Biochemist: The target is a BC1872 family protein from Paraliobacillus ryukyuensis, possibly one domain of it: MNQREIDRLVATEILGFTEHKSEVGTTAFLIDEPNDRTYFFLGDDREFSPSERIEDAWTVVDKLQEMKYQVQISTHGGTYEVECARYEDVCYFSQEERTVQLAICKIALEVAGFEESE

The starting design is a 68-residue minibinder: GLSFRLKVKYYREGGELWVAVRVYDKNGNLLFVFRRKVSEILKPKELTANTLFQVRRIIRAEVARALQ

Backbone model:
Amino acid sequence: MNQREIDRLVATEILGFTEHKSEVGTTAFLIDEPNDRTYFFLGDDREFSPSERIEDAWTVVDKLQEMKYQVQISTHGGTYEVECARYEDVCYFSQEERTVQLAICKIALEVAGFEESE
Amino acid sequence: GLSFRLKVKYYREGGELWVAVRVYDKNGNLLFVFRRKVSEILKPKELTANTLFQVRRIIRAEVARALQ
């Protein structure tokens, strides 16, 4: 699974964003806010990139906390480990990646029921 | 030390909380699997999400020593 696919799945399956395609095949994400049904990130080719941008990855961490997961982040001499757990249903997940953003995204996908990469 | 990755799963069986452990090398090959009762590893006053984090850390340290 490449980073583009990871970002799209995190947006739709964890954050609940609505995916749209233009007539030319460009993909955009919509946020259904109380007074605005359309939301686009301006300024670069990637509108939402939680696998690359720490600011976007942190919105994923916030969502996991809203789902009542506790999240821990640690380092191992050049890699990052992200763990999350929710004791009520004895759920535990962990991911280790070279960037914390990617570890956060992969942990979120495990929470959503997607396969682990190993 | 030797580089490795752990994957753990917690589950209830026979009135006990268990942890199933898979240990992988740096290339993703499975090295070995085992399971243990959480009560044999850690006995906190109250079982919480932090218990699961702490059990993982204890297991990681034990595996690291075994792989030296």
């Amino acid at each position: 699974m490449n980073q583009r696919e990871i970002d799209r799945l995190v947006a739709t399956e964890i954050l609940g964003f609505t995916e749209h395609k233009s007539e030319v095949g460009t993909t955009a994400f919509l946020i259904d806010e109380p007074n605005d049904r359309t939301y686009f990130f301006l300024g670069d080719d990637r509108e939402f990139s939680p696998s690359e941008r720490i600011e976007d990855a942190w919105t994923v961490v916030d969502k996991l906390q809203e789902m009542k997961y506790q999240v821990q982040i640690s380092t191992h001499g050049g890699t990052y480990e992200v763990e999350c757990a929710r004791y009520e249903d004895v759920c535990y997940f962990s991911q280790e990646e070279r960037t914390v953003q990617l570890a956060i995204c992969k942990i979120a996908l495990e929470v959503a029921g997607f396969e682990e990469s190993e | 030390g030797l580089s490795f990755r752990l994957k753990v799963k917690y589950y209830r069986e026979g009135g006990e909380l268990w942890v199933a452990v898979r240990v992988y090398d740096k290339n993703g090959n499975l090295l070995f699997v085992f399971r243990r009762k959480v009560s044999e590893i850690l006995k906190p006053k109250e079982l919480t999400a932090n218990t699961l984090f702490q059990v993982r850390r204890i297991i990681r340290a034990e595996v690291a020593r075994a792989l030296q």

How does it sit?

Structural biologist: Its first strand and first helix lie against the target's strands. Binder Val8 and Tyr10 rest on target Tyr92, while Leu52 and Phe53 in the helix cover target Ala85 and Tyr92. Further along the helix, Arg56 and Arg60 form salt bridges with target Glu81, and binder Arg57 hydrogen-bonds to target Gln72. All structures and outcomes here are computed predictions, so real binding may differ.

Biochemist: With the start as our reference, the first trial is Lys7Arg. This strand lysine hydrogen-bonds to the backbone of target Ser94 and pairs with Glu110 and Glu116. What happens?

Structural biologist: Predicted binding is essentially unchanged, so the reference stays. Arginine pairs with target Glu116 and Glu118 and gives up the other contacts, apparently an even trade.

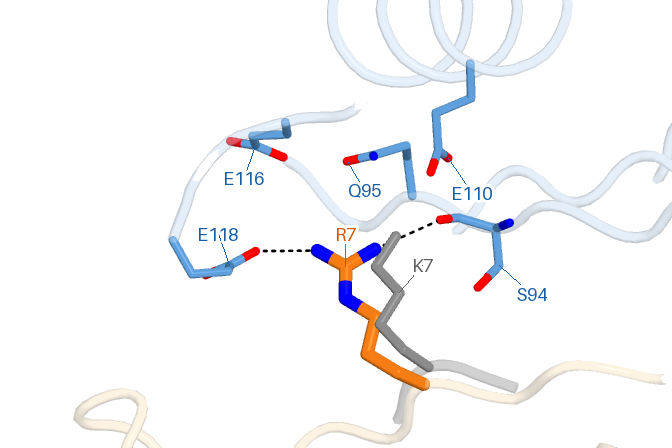
Lys7Arg near target Ser94, Glu110, Glu116 and Glu118, with the old side chain gray, the new one orange and target residues blue. Only one of the repeated predictions is pictured each time, with dashes for its possible hydrogen bonds; the description keeps to bonds found in a majority of the models.

Biochemist: What about Leu17Asp, on the second strand, where leucine grazes target Tyr87 and Val90?

Structural biologist: It ranks lower. Aspartate only brushes Val90, and binder Leu52 loses contact with target Tyr87. A charge probably suits this nonpolar edge poorly.

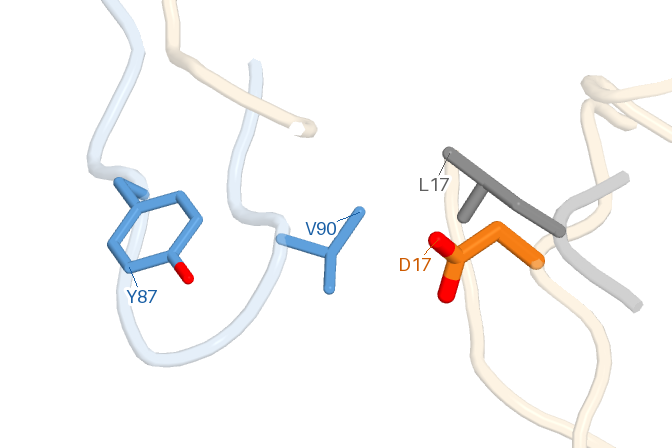
Leu17Asp beside target Tyr87 and Val90.

Biochemist: And Leu6Met? That first-strand leucine hardly reaches target Ser94.

Structural biologist: The two designs rank about level. Methionine makes the same marginal contact, and leucine stays.

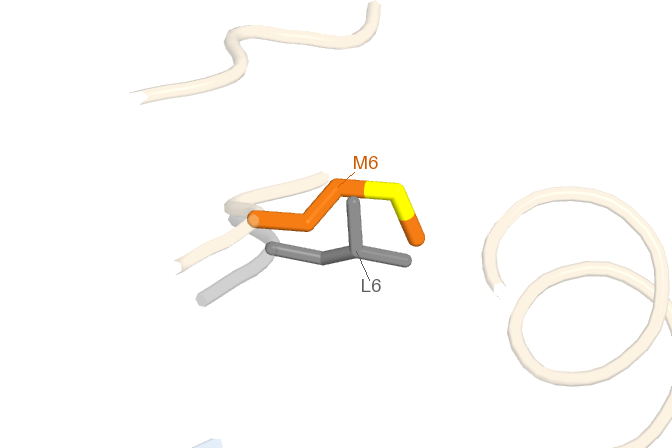
Leu6Met, with no target residue close enough to draw.

Biochemist: Next is Gly28Ala/Phe53Tyr. The loop glycine skims target Glu118, while the phenylalanine lies against target Gln70, Gln72, Glu83, Cys84, Ala85 and Tyr92.

Structural biologist: Predicted binding is greatly reduced. The binder cannot be placed reliably, and this pair alone cannot tell us which mutation is responsible.

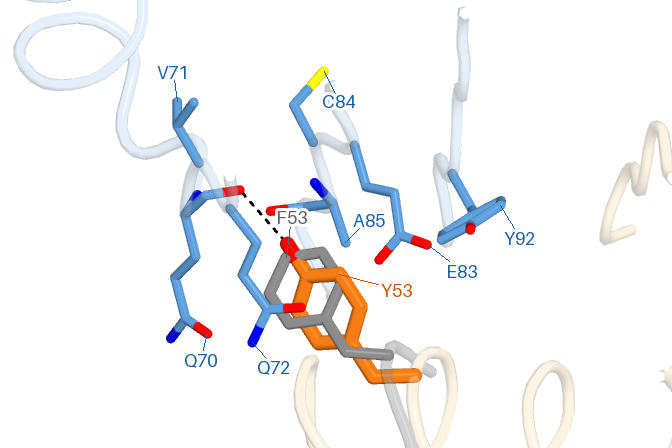
Phe53Tyr from the paired mutations, among target Gln70, Gln72, Glu83, Ala85 and Tyr92.

Biochemist: Then what does Phe53Tyr do by itself, on that same patch?

Structural biologist: It ranks far lower too, again without a dependable placement, so this mutation is enough to cause the drop. Tyrosine adds only a hydroxyl, which may lack room or a hydrogen-bond partner against the target's strands.

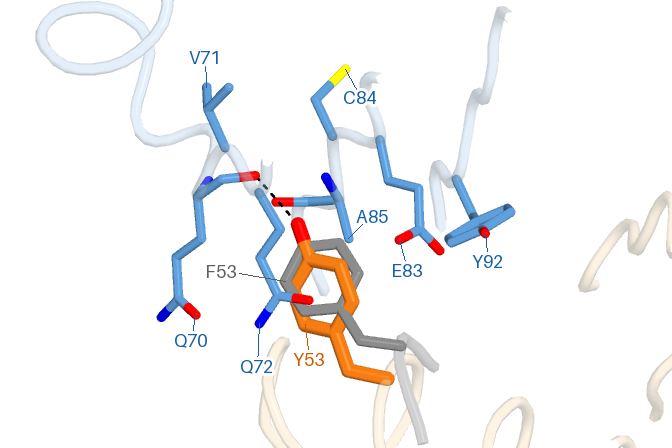
Phe53Tyr alone, among target Gln70, Gln72, Glu83, Ala85 and Tyr92.

Biochemist: How does Phe53Leu fare, replacing that ring with a branched side chain?

Structural biologist: It is expected to hurt. Leucine retains target Gln70, Glu83, Ala85 and Tyr92 but misses Gln72 and Cys84, and binder Leu52 comes off target Tyr92. The broader, flat phenylalanine seems to fill this site more fully.

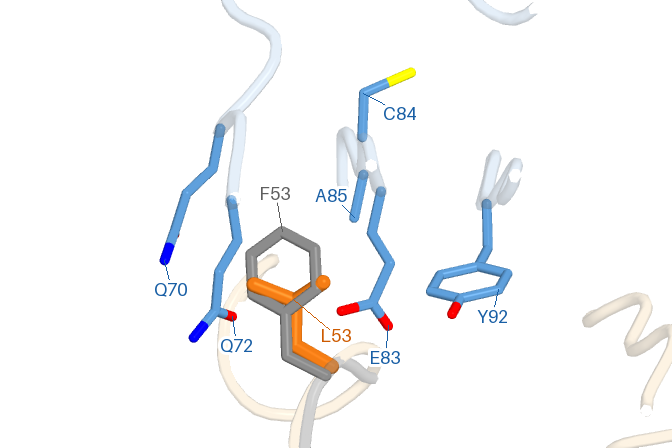
Phe53Leu with target Gln70, Gln72, Glu83, Cys84, Ala85 and Tyr92.

Biochemist: Its helix neighbour touches target Ala85, Tyr87 and Tyr92. What comes of Leu52Phe?

Structural biologist: Predicted binding is improved, and this becomes the reference. Phenylalanine keeps those partners and reaches target Val90, although binder Tyr10 loses its own contact there. The larger ring probably covers this hydrophobic, tyrosine-rich patch better.

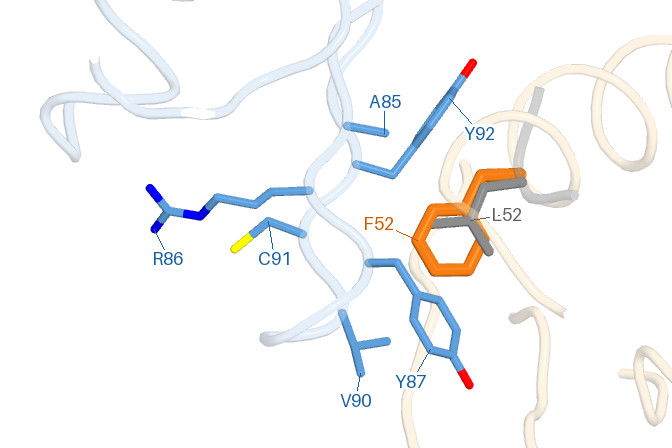
Leu52Phe against target Ala85, Tyr87, Val90 and Tyr92.

Biochemist: In that reference, binder Leu17 just brushes target Val90. What about Leu17Phe?

Structural biologist: It is far inferior by the score. The ring does settle against target Tyr87 and Val90, so the contacts don't explain the loss. It might crowd the binder's own side chains.

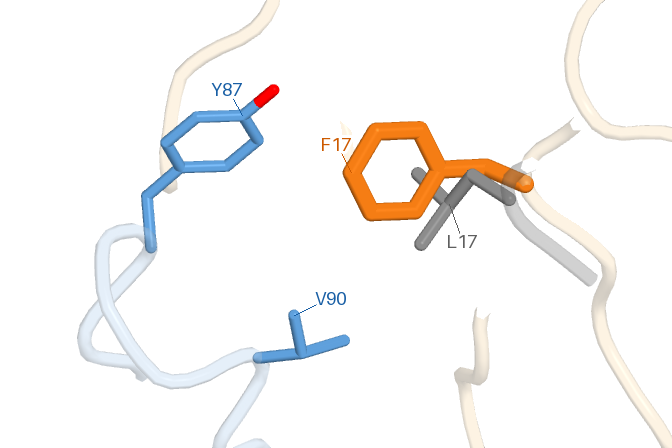
Leu17Phe beside target Tyr87 and Val90.

Biochemist: Consider Phe52Val/Phe53His. Together these rings cover the target from Tyr87 and Val90 across to Gln72 and Glu83.

Structural biologist: The pair is expected to hurt badly, and no trustworthy arrangement of the complex emerges. Shrinking one side chain and making the other polar plausibly undermines the hydrophobic centre, though their effects can't be separated.

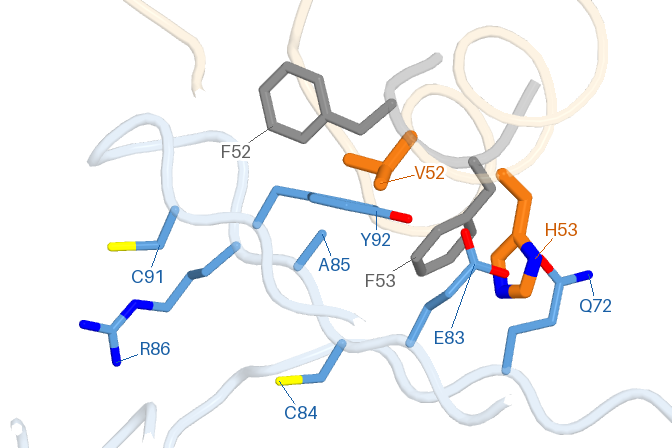
Phe52Val/Phe53His laid onto the earlier design's pose, with target Gln72, Glu83, Ala85 and Tyr92.

Biochemist: And Ala49Arg? The alanine, early in the helix, sits against target Gln70 and Ala85.

Structural biologist: That ranks much lower. Arginine keeps Gln70 but loses Ala85, and binder Leu47 leaves target Tyr87 as binder Thr51 meets it. The long side chain may not fit, shifting the nearby packing.

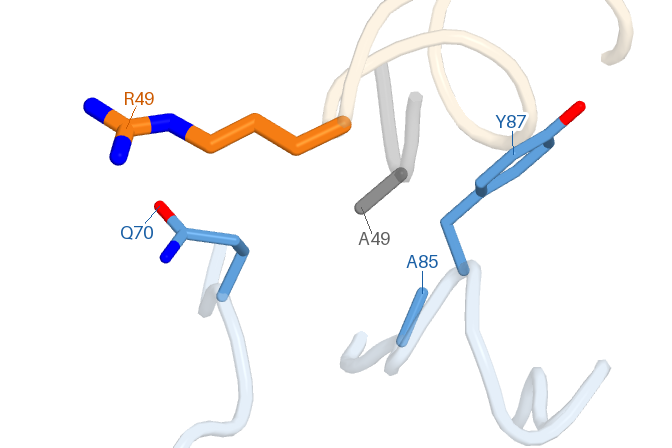
Ala49Arg near target Gln70, Ala85 and Tyr87.

Biochemist: What of Arg5Ser/Leu47Tyr? The strand arginine now scarcely meets target Glu96, and the loop leucine leans on target Tyr87.

Structural biologist: This variant is superior by the score, and both mutations enter the reference. Serine has no lasting target contact, while tyrosine stays against Tyr87. Contact between aromatic rings is a plausible reason, but neither mutation is tested alone.

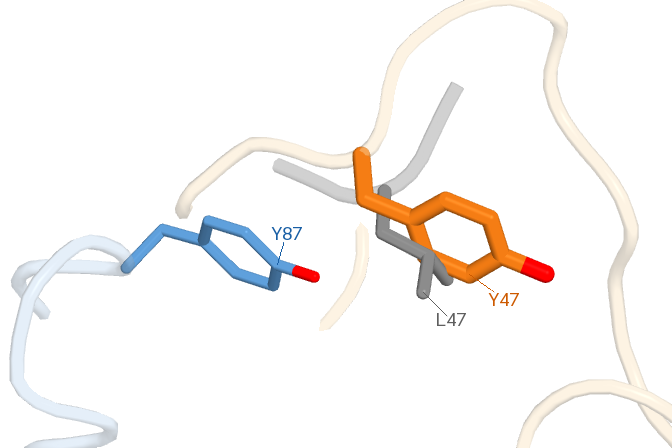
Leu47Tyr beside target Tyr87.

Biochemist: Leu6Met comes up again on this background, where the leucine has no consistent target partner.

Structural biologist: Predicted binding is about the same. Methionine finds no partner either and isn't carried forward.

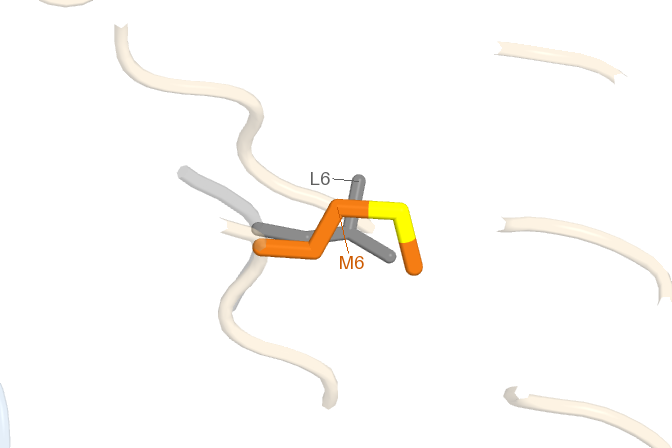
Leu6Met, with no target residue near enough to show.

Biochemist: How about Phe53Ile/Arg60Lys? The ring contacts target Gln70, Gln72, Glu83, Ala85 and Tyr92, and the arginine pairs with target Glu81.

Structural biologist: Predicted binding is sharply reduced. Isoleucine retains only Gln70, and lysine hardly reaches Glu81. Binder Arg12 also loses target Val90, and binder Arg57 its bond to target Gln72. Both lost packing and the lost salt bridge could contribute.

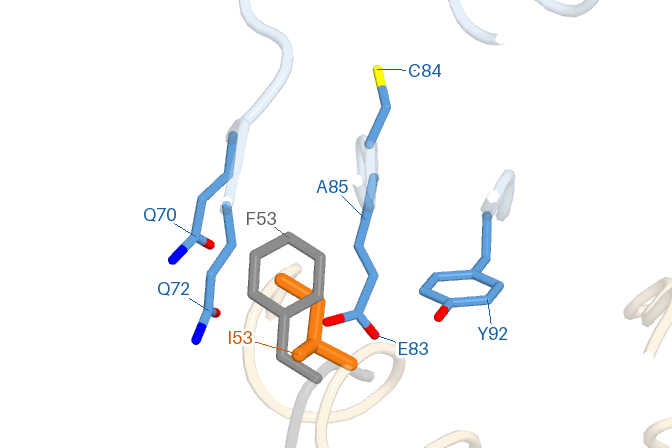
Phe53Ile among target Gln70, Gln72, Glu83, Ala85 and Tyr92.

Biochemist: On the first strand, binder Tyr10 rests on target Tyr92. What does Tyr10Gln do?

Structural biologist: It is expected to hurt. Glutamine still touches Tyr92, but binder Arg56 and Arg57 lose hydrogen bonds to target Tyr92 and Gln72, respectively. Other contacts appear, including a backbone bond from binder Val8 to target Ser94, so the cause is uncertain. An aromatic ring may support Tyr92 better.

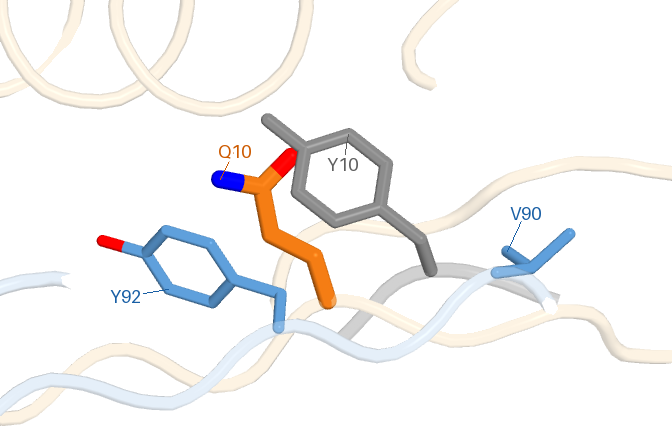
Tyr10Gln near target Val90 and Tyr92.

Biochemist: Back at the alanine against target Gln70 and Ala85, what about Ala49Asn?

Structural biologist: It ranks roughly level, so alanine stays. Asparagine keeps both contacts and adds hydrogen bonds to target Gln70 and the Tyr87 backbone. Those may only repay the cost of taking its amide out of water.

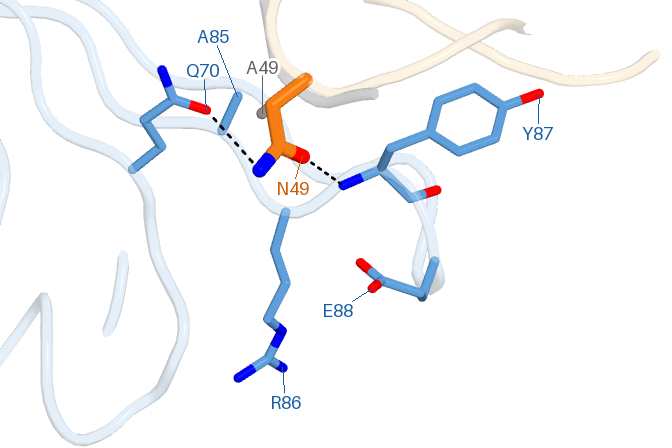
Ala49Asn with target Gln70, Ala85 and Tyr87.

Biochemist: And Asn50Ser, one step along the helix, where asparagine skims target Gln70?

Structural biologist: Predicted binding is effectively unchanged, and the reference stands. Serine skims Gln70 too. Binder Arg57 loses its bond to target Gln72, which suggests that bond is dispensable.

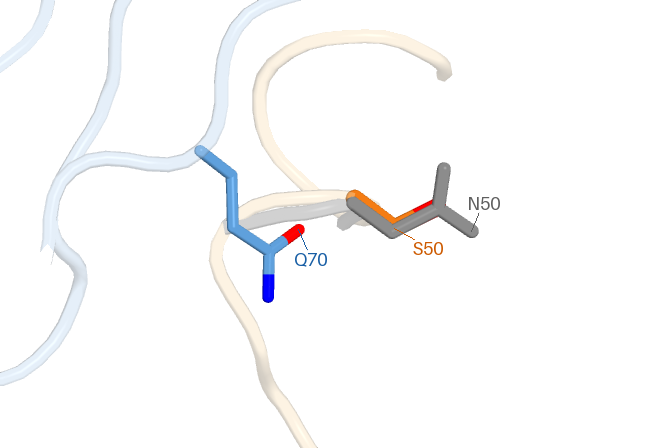
Asn50Ser beside target Gln70.

Biochemist: Thr48Phe changes a loop residue just before the helix that lightly touches target Tyr87. How does it compare?

Structural biologist: It is inferior by the score. The ring makes no firmer contact, although binder Arg60 gains a hydrogen bond to target His76. The contacts offer no clear explanation; perhaps threonine better supports the start of the helix.

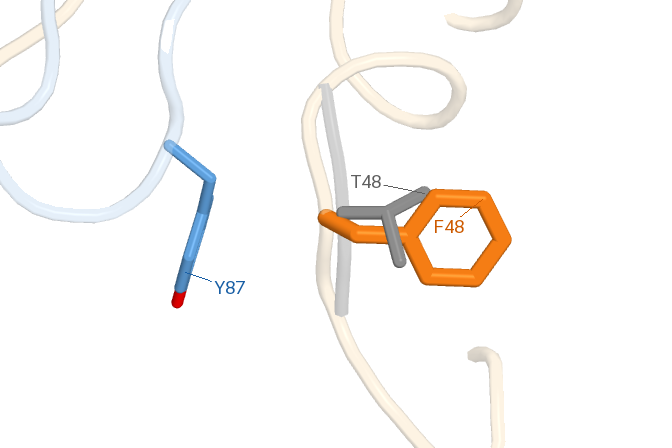
Thr48Phe near target Tyr87.

Biochemist: What about Val8Leu, where the strand valine lies against target Tyr92?

Structural biologist: It ranks higher and becomes the reference. Leucine also lies on Tyr92, and its longer reach may fit more snugly. Binder Arg56 now presses against target Glu81, and binder Arg57 trades its bond to target Gln72 for a salt bridge with Glu81.

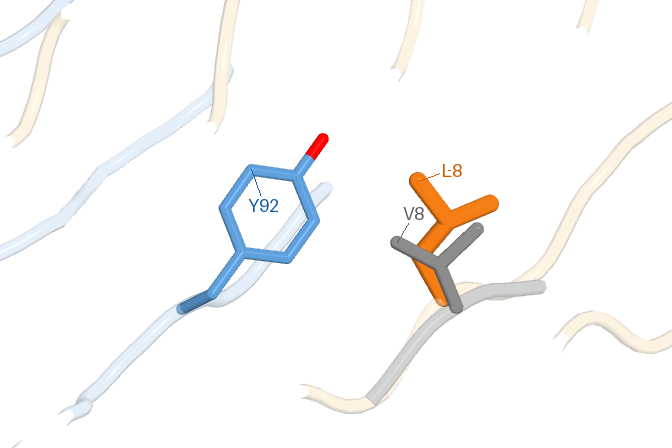
Val8Leu against target Tyr92.

Biochemist: And Ser3Pro, in a loop near the binder's amino terminus with no stable hold on the target?

Structural biologist: It is expected to make little difference. Proline doesn't engage the target either, and serine stays.

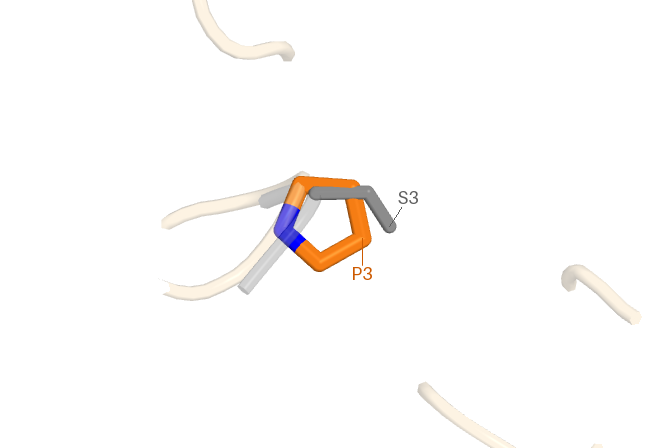
Ser3Pro, with no target residue within drawing distance.

Biochemist: Which design ranks highest overall?

Structural biologist: The one carrying Arg5Ser/Val8Leu/Leu47Tyr/Leu52Phe, which ranks far above the start and has a confidently predicted interface: GLSFSLKLKYYREGGELWVAVRVYDKNGNLLFVFRRKVSEILKPKEYTANTFFQVRRIIRAEVARALQ

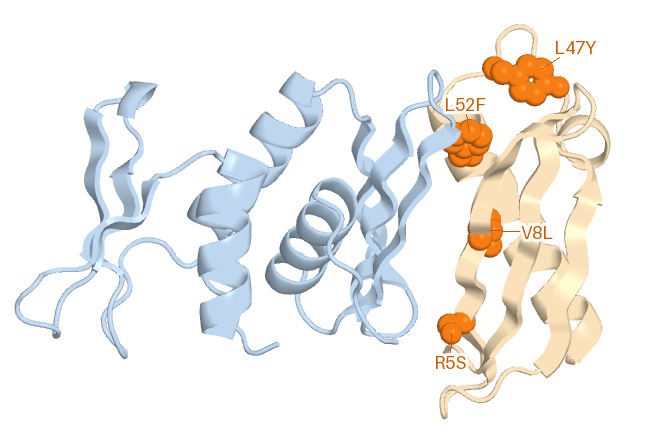
The whole final complex, with the target pale blue, the binder pale orange and side chains that differ from the start as orange spheres.

Biochemist: So what does this target want from a binder?

Structural biologist: The predictions favor hydrophobic cover over target Ala85, Tyr87, Val90 and Tyr92, centred on phenylalanines at binder positions 52 and 53. Binder Leu8 and Tyr10 add packing against target Tyr92, and binder Tyr47 meets target Tyr87, though its benefit is seen only alongside Arg5Ser. Binder position 49 suits a compact side chain, alanine or asparagine, and position 17 prefers leucine to aspartate or phenylalanine.

Beside that patch, binder Arg56, Arg57 and Arg60 complement the acidic target Glu81 and Glu83, although no trial isolates their contributions. The substitutions tried at binder positions 3, 6, 7 and 50 matter little.

The predictions argue against adding a hydroxyl or removing the ring at binder position 53, and against arginine at 49, glutamine at 10 or phenylalanine at 48. Extra bulk is expected to help at 8 and 52, which already lie on the hydrophobic patch, but added contacts alone do not ensure a higher rank.